Side-chain swaps in a minibinder for an adenine-specific DNA methyltransferase

The binder, 63 residues in three helices, covers a surface of an adenine-specific DNA methyltransferase made of largely nonpolar strands, an aromatic patch and a stretch of exposed backbone.

Target sequence: MKYDIIYADPPWAYRQKGRGAAENHYPVMTTDELIRLPIRDIASDKAICFMWATFPNYMEAVRLMQAWGFEYKTAAFIWVKKYPKSDAHVVGMGAYTRANAEPLLIGISKATRAKQQVISRSIRQIVETNEPEVVEAPKEQHSKKPAIFRNKITELLGDVSRIELFARQRFPGWHAWGNEVESDIILPVQIG

Starting binder: MTREEKRELAKAMLEANGSNSKETQEFLADMFEALKEVAGMSDEQVRQFAKNYVRTQKEWNAQ

Backbone model:
């Protein structure tokens, strides 16, 4: 099956240095391992890729998106994480851990003449939320992204075939692939 | 690139988004520091990122 929207939150190995041992709950992958995923086999000729990154790993995410066959364009959305005024936790990356914003990058399939069908005129690319980061024992984890971004993608592009990669739960209208869900597809991980 | 220039880029992005949140402006300026210091972007690449972001917002709203 081919998808018009590829939505991914890659489990960057890079993150475990700044966040503790994320491997215990979702396996991290190196960028080279991510590059070898056969995303071209599931992307339609007009596919659009949305990929979560951090600002510190922005260029790695661009490299991955391009290796998957998408021409990077910009950040489609920026999630600004608003922590509660109670000083519960700041979960982030160093001086860059006070950096409470994460970009969702957009790239367009290189196999197409880049025909985007934007159907909403009211979508804001900077999205603020007061959602706290998820804290799981025994250590800090890569937090779930807000559900609102799936809705923003469908508002932007309409009701087209769509899959979430590295999904941690299923959502209506989305196919899913990941270690924590019943996957709708098989993506073989290439060794070496 | 100065912190004030980073604030000005962040302000332009927020204005294109219909926002004037000073707190968010500071967060975005911090993110531009991360783009330079950790991601290795040049000053020109950061300027181009902000410019492309603003242009995309305008294109999405021009229909």
């Amino acid at each position: 099956m081919k998808y018009d929207i590829i939505y991914a939150d890659p489990p960057w190995a890079y993150r475990q240095k700044g966040r503790g041992a994320a491997e215990n709950h979702y396996p991290v992958m190196t960028t080279d391992e991510l590059i070898r995923l056969p995303i071209r086999d599931i992307a339609s000729d007009k596919a659009i890729c949305f990929m979560w990154a951090t600002f510190p790993n922005y260029m790695e995410a661009v490299r991955l998106m391009q290796a998957w066959g998408f021409e990077y364009k910009t950040a489609a959305f920026i999630w600004v994480k608003k922590y509660p005024k109670s000083d519960a936790h700041v979960v982030g990356m160093g001086a860059y851990t006070r950096a409470n914003a994460e970009p969702l990058l957009i790239g367009i399939s290189k196999a197409t003449r880049a025909k985007q069908q934007v159907i909403s005129r009211s979508i804001r690319q900077i999205v603020e939320t007061n959602e706290p980061e998820v804290v799981e024992a025994p250590k800090e984890q890569h937090s779930k992204k807000p559900a609102i971004f799936r809705n923003k993608i469908t508002e932007l592009l309409g009701d087209v075939s769509r899959i979430e990669l590295f999904a941690r739960q299923r959502f209506p209208g989305w196919h899913a692939w990941g270690n924590e869900v019943e996957s709708d597809i098989i993506l073989p991980v290439q060794i070496g | 690139m100065t912190r004030e220039e980073k604030r000005e880029l962040a302000k332009a992005m927020l204005e294109a988004n219909g926002s004037n949140s000073k707190e968010t402006q500071e967060f975005l300026a911090d993110m531009f520091e991360a783009l330079k210091e950790v991601a290795g972007m040049s000053d020109e690449q950061v300027r181009q990122f902000a410019k492309n972001y603003v242009r995309t917002q305008k294109e999405w709203n021009a229909q």

Nothing here is measured; all structures and effects on binding are computed predictions. Each round makes one or more swaps in the incumbent, the best design so far.

Round 1. The swap is Q to S at position 57, in the third helix, where glutamine hydrogen-bonds to the backbone of target I123 and Q125. The variant shows poorer predicted binding and is dropped. It cannot be placed reliably on the target, but serine is probably too short to make the same bonds.

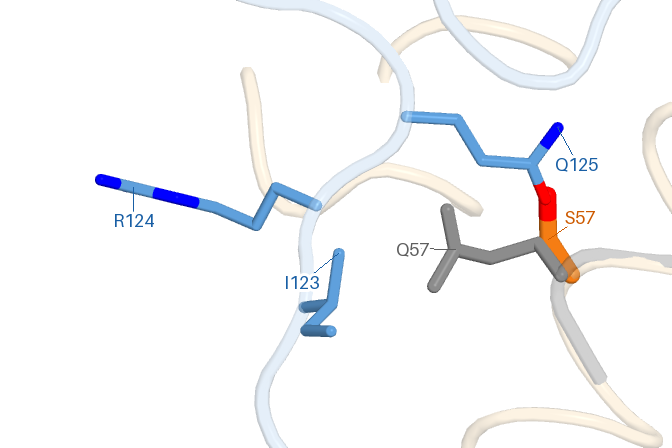
Q to S at position 57, overlaid on the earlier pose, with the old side chain gray, the new one orange and target I123, R124 and Q125 blue. In every panel, a dashed line is a polar contact in that particular model; the description keeps to bonds found in a majority of the models.

Round 2. The swap is Y to Q at position 53. This third-helix tyrosine touches target A75, I78, Q125 and I126, bonding to the backbone of the last two. Predicted affinity comes out ahead, and the variant becomes the incumbent. Glutamine hydrogen-bonds to target T74 and the A75 backbone, while binder N61 gains a bond to target R124. These bonds plausibly outweigh the lost packing.

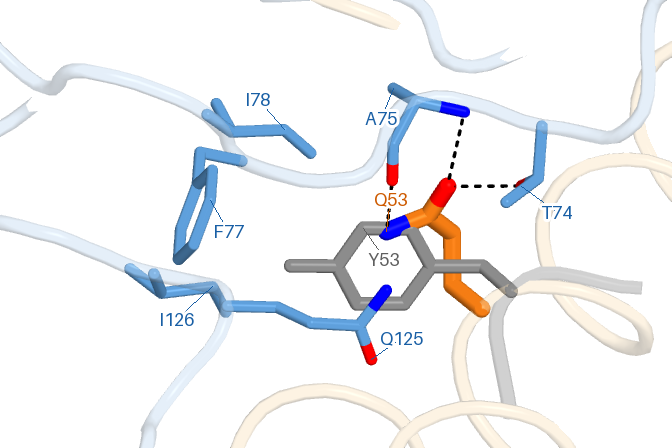
Y to Q at position 53, with target T74, A75, I78, Q125 and I126.

Round 3. The swaps are E to S at position 23, T to H at 24 and N to D at 61. The old residues form, respectively, a salt bridge with target K82 and hydrogen bonds to target E128 and R124. The binder is predicted to be far looser, so the incumbent stays. No dependable pose emerges; disruption of those polar links may be responsible, but no swap can be singled out.

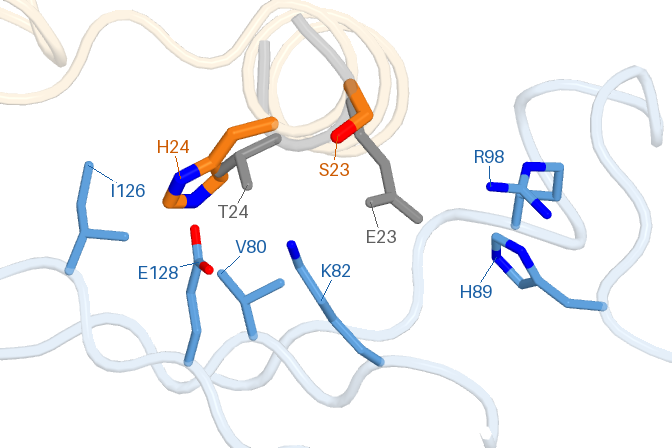
T to H at position 24 and E to S at 23, overlaid on the earlier pose near target V80, K82 and E128.

Round 4. The swap is Q to I at position 57, where glutamine still bonds to the target backbone at I123 and Q125. The variant shows weaker modelled binding and is set aside. Isoleucine rests against both residues, but its side chain cannot hydrogen-bond. Together with the serine result, this suggests that the site needs both reach and polarity.

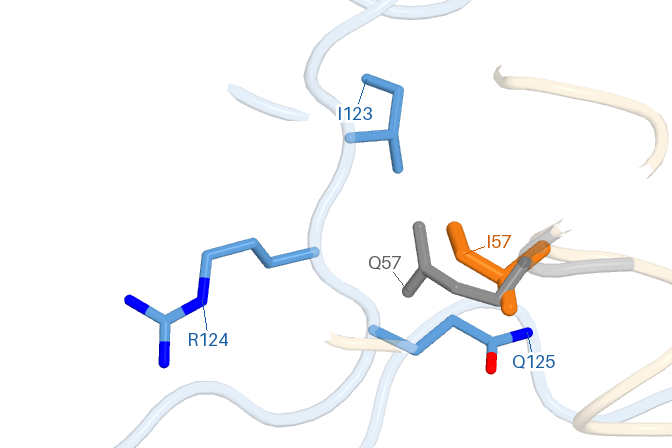
Q to I at position 57, with target I123, R124 and Q125.

Round 5. The swap is V to E at position 38, in the second helix, where valine lies against target P56 and Y96. Computed affinity comes out far ahead, and the swap is carried forward. Glutamate touches target F55, P56 and R98 and forms a salt bridge with that arginine. The likely advantage is a longer side chain that packs along its stem and offers a complementary charge at its tip.

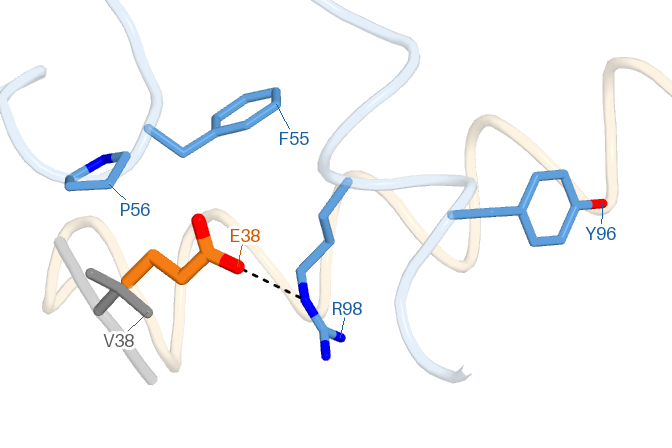
V to E at position 38, with target F55, P56, Y96 and R98.

Round 6. The swap is A to I at position 39, where alanine touches target Y58. The binder is expected to be looser than the incumbent, which stands. Isoleucine reaches target F55, Y58 and M59, but binder L35 and M41 lose contact with Y58. The added bulk appears to crowd out its neighbours.

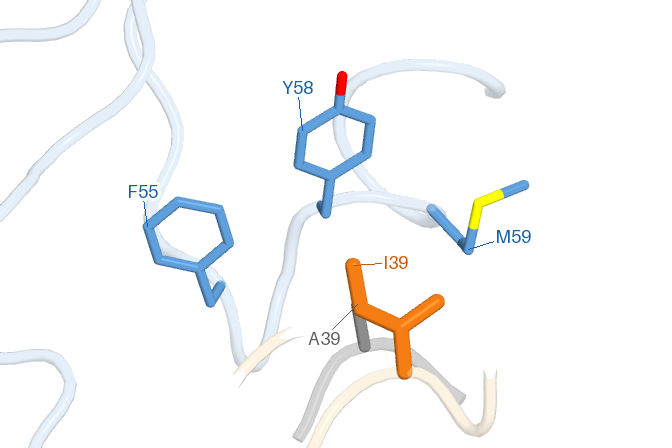
A to I at position 39, with target F55, Y58 and M59.

Round 7. The swap is N to V at position 17. This first-helix asparagine lies against target R124 and I126 and hydrogen-bonds to the Q125 and I126 backbone. The variant shows far poorer predicted binding and is dropped. Its placement is uncertain, but the probable cause is that valine has no amide to pair with that backbone.

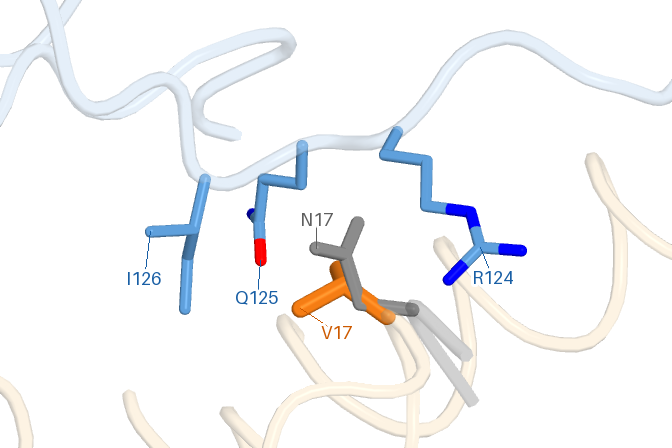
N to V at position 17, overlaid on the earlier pose near target R124, Q125 and I126.

Round 8. The swap is F to L at position 49, in the third helix, where the ring covers target A75 and I78. Modelled affinity comes out behind, and phenylalanine stays. Leucine contacts target Y58 instead and bonds through its backbone to target T74, which loses its bond with binder Q53. The smaller side chain probably covers the nonpolar strand less well.

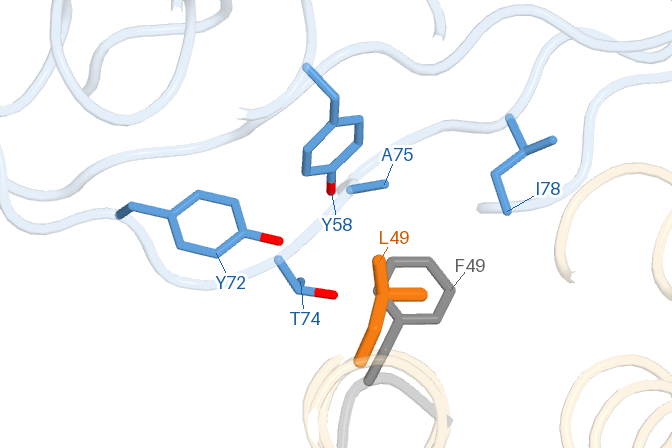
F to L at position 49, with target Y58, T74, A75 and I78.

Round 9. The swaps are E to N at position 33, E to R at 38 and F to W at 49. Binder E33 grazes target R98, binder E38 pairs with it, and binder F49 covers target A75 and I78. Binding is predicted to be about on par with the incumbent, which is retained. The asparagine makes no lasting contact, the arginine touches only target P56, and the tryptophan meets target F55, Y58 and I78, hydrogen-bonding to Y58. Gains around the larger ring may offset the lost salt bridge, though the effects cannot be separated.

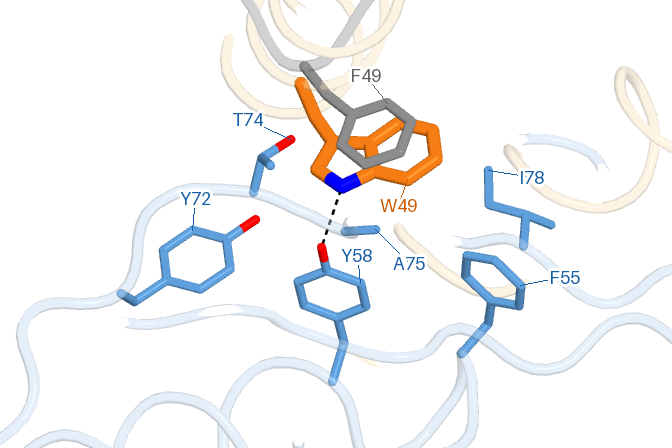
F to W at position 49, with target F55, Y58, A75 and I78.

Round 10. The swap is F to Y at position 49, adding a hydroxyl to the ring over target A75 and I78. The variant shows far poorer computed binding and is discarded. Like leucine, tyrosine leaves those residues for target Y58, which loses contact with binder A39. The hydroxyl may be costly to bury, but the contacts alone do not explain the size of the drop.

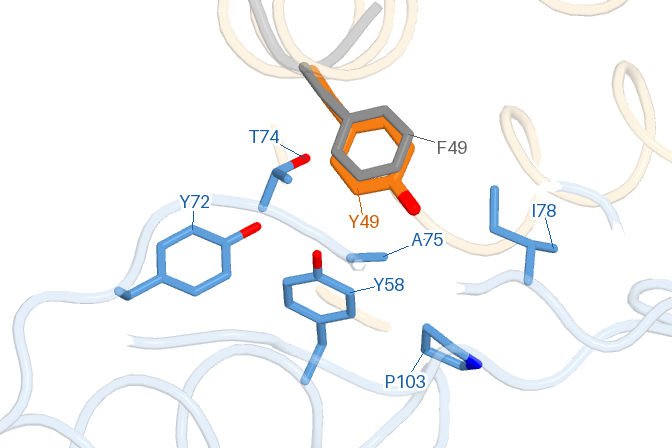
F to Y at position 49, with target Y58, Y72, A75 and I78.

Round 11. The swaps, all in the second helix, are E to D at position 23, T to I at 24 and A to R at 34. The glutamate now has no stable partner, the threonine hydrogen-bonds to target E128, and the alanine touches target F55. Predicted affinity comes out ahead, and all three swaps enter the incumbent. Aspartate remains unpaired, isoleucine leans on target E128, and arginine keeps the F55 contact while bonding to target N100. That added bond may help, although no swap is tested alone.

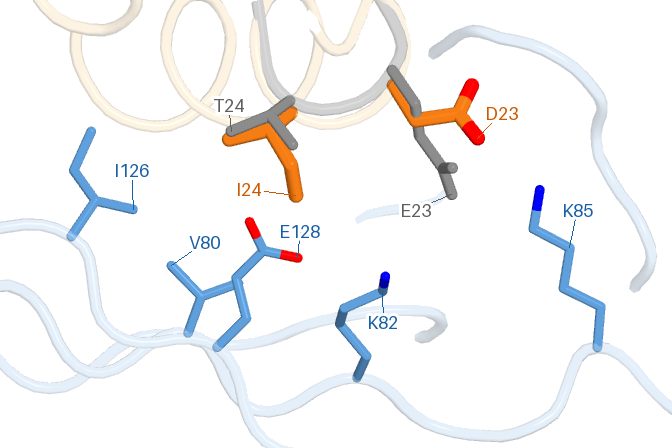
T to I at position 24 and E to D at 23, with target V80, K82 and E128.

Round 12. The swaps are M to V at position 31, N to Y at 52 and Q to K at 57. The methionine contacts target F55 and I78, the asparagine brushes target K73 and T74, and the glutamine bonds to the target backbone. The binder is predicted to be far looser and is not kept. Valine and tyrosine meet the same partners, but lysine turns to target V118 and R121. The binder shifts, and its N17 loses bonds to target R124 and Q125. Lost backbone pairing is a likely cause, consistent with the other swaps at 57.

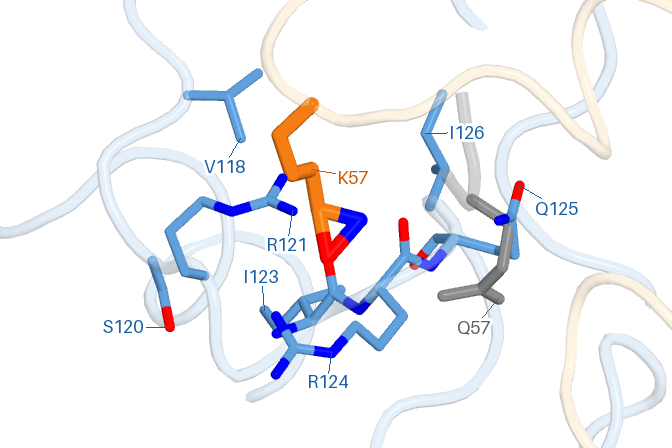
Q to K at position 57, with the old binder overlaid on the new pose near target V118, R121, I123 and Q125.

Round 13. The swaps are N to Q at position 17, R to Q at 34 and Q to L at 53. The old residues bond, respectively, to the target backbone at Q125 and I126, to target N100, and to target T74 and A75. The variant shows poorer predicted binding, leaving the incumbent in place. Binder Q17 preserves its bonds, whereas Q34 only touches target F55, and binder L53 only packs against target A75, I78 and Q125. The missing hydrogen bonds at 34 and 53 are the likelier explanation.

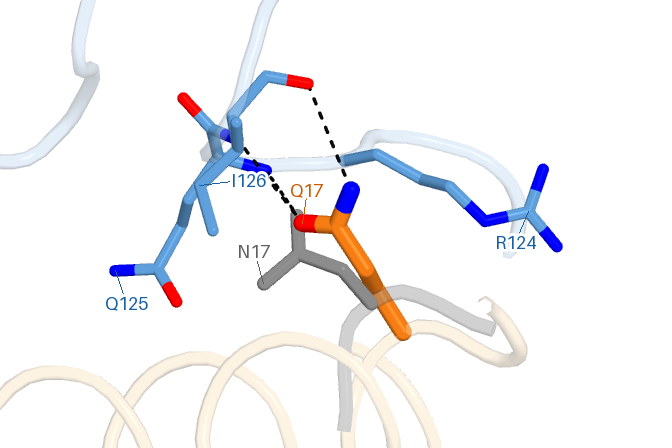
N to Q at position 17, with target R124, Q125 and I126.

Round 14. The swaps are F to D at position 27, N to H at 52 and Q to E at 53. The second-helix phenylalanine sits on target V80, A99, N100 and A101, the asparagine skims target K73 and T74, and the glutamine bonds to target T74 and A75. Computed affinity comes out far behind, and the variant is dropped. No trustworthy pose is available. Placing charge on a mostly nonpolar patch and removing a hydrogen-bond donor at 53 could both contribute.

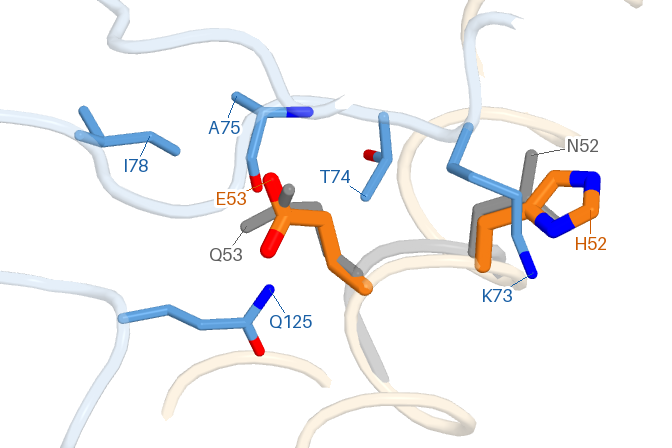
Q to E at position 53 and N to H at 52, overlaid on the earlier pose near target K73, T74 and A75.

Round 15. The swap is D to E at position 23, where aspartate has no persistent target contact. Binding is expected to be about on par with the incumbent, so aspartate stays. Glutamate only just reaches target K82, which suggests that the length of this acid matters little.

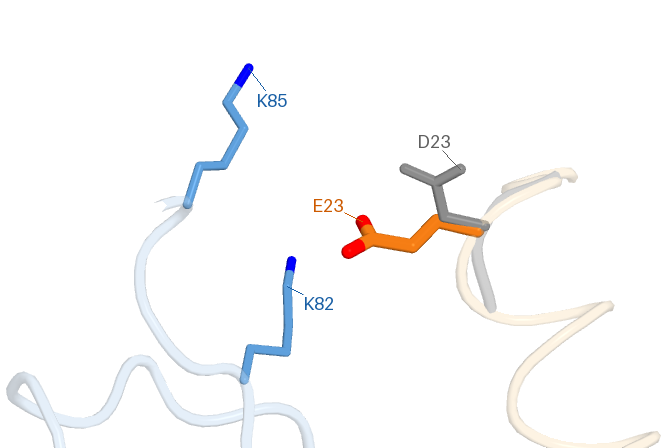
D to E at position 23, with target K82 and K85.

The best design overall is the round 11 variant, which ranks far above the start in predicted binding and has a confidently modelled interface. It carries the new residues D23, I24, R34, E38 and Q53.

Final binder: MTREEKRELAKAMLEANGSNSKDIQEFLADMFERLKEEAGMSDEQVRQFAKNQVRTQKEWNAQ

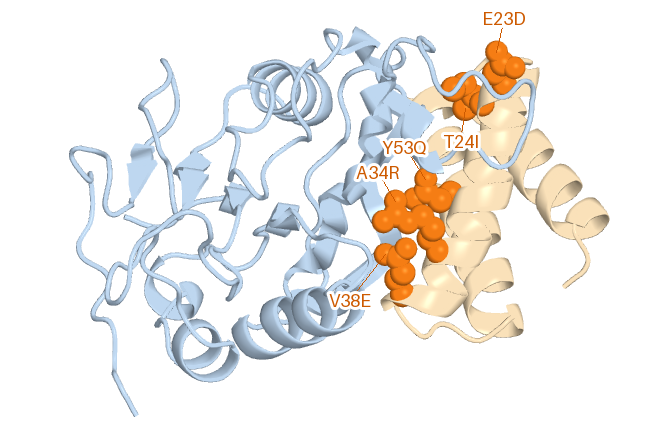
The final complex, with the target pale blue, the binder pale orange and side chains that differ from the start as orange spheres.

The predictions favor amide side chains facing the target's exposed backbone: binder N17 and Q57 along target I123 to I126, and binder Q53 at target T74 and A75. They favor nonpolar rings over the strands, with binder F49 on target A75 and I78 and, less directly supported, binder F27 near target V80. Binder W60 packs broadly around target F77 and L156 but is never varied.

Beside target F55, the predictions favor the binder's long, charged E38 and possibly R34. In the final model, binder E38 keeps its packing on target F55 and P56 but not its salt bridge, so charge may be only part of its value. The changes to avoid, on this computed evidence, are removing the amides at binder positions 17 and 57, adding branched bulk at 39, and placing leucine or tyrosine at 49.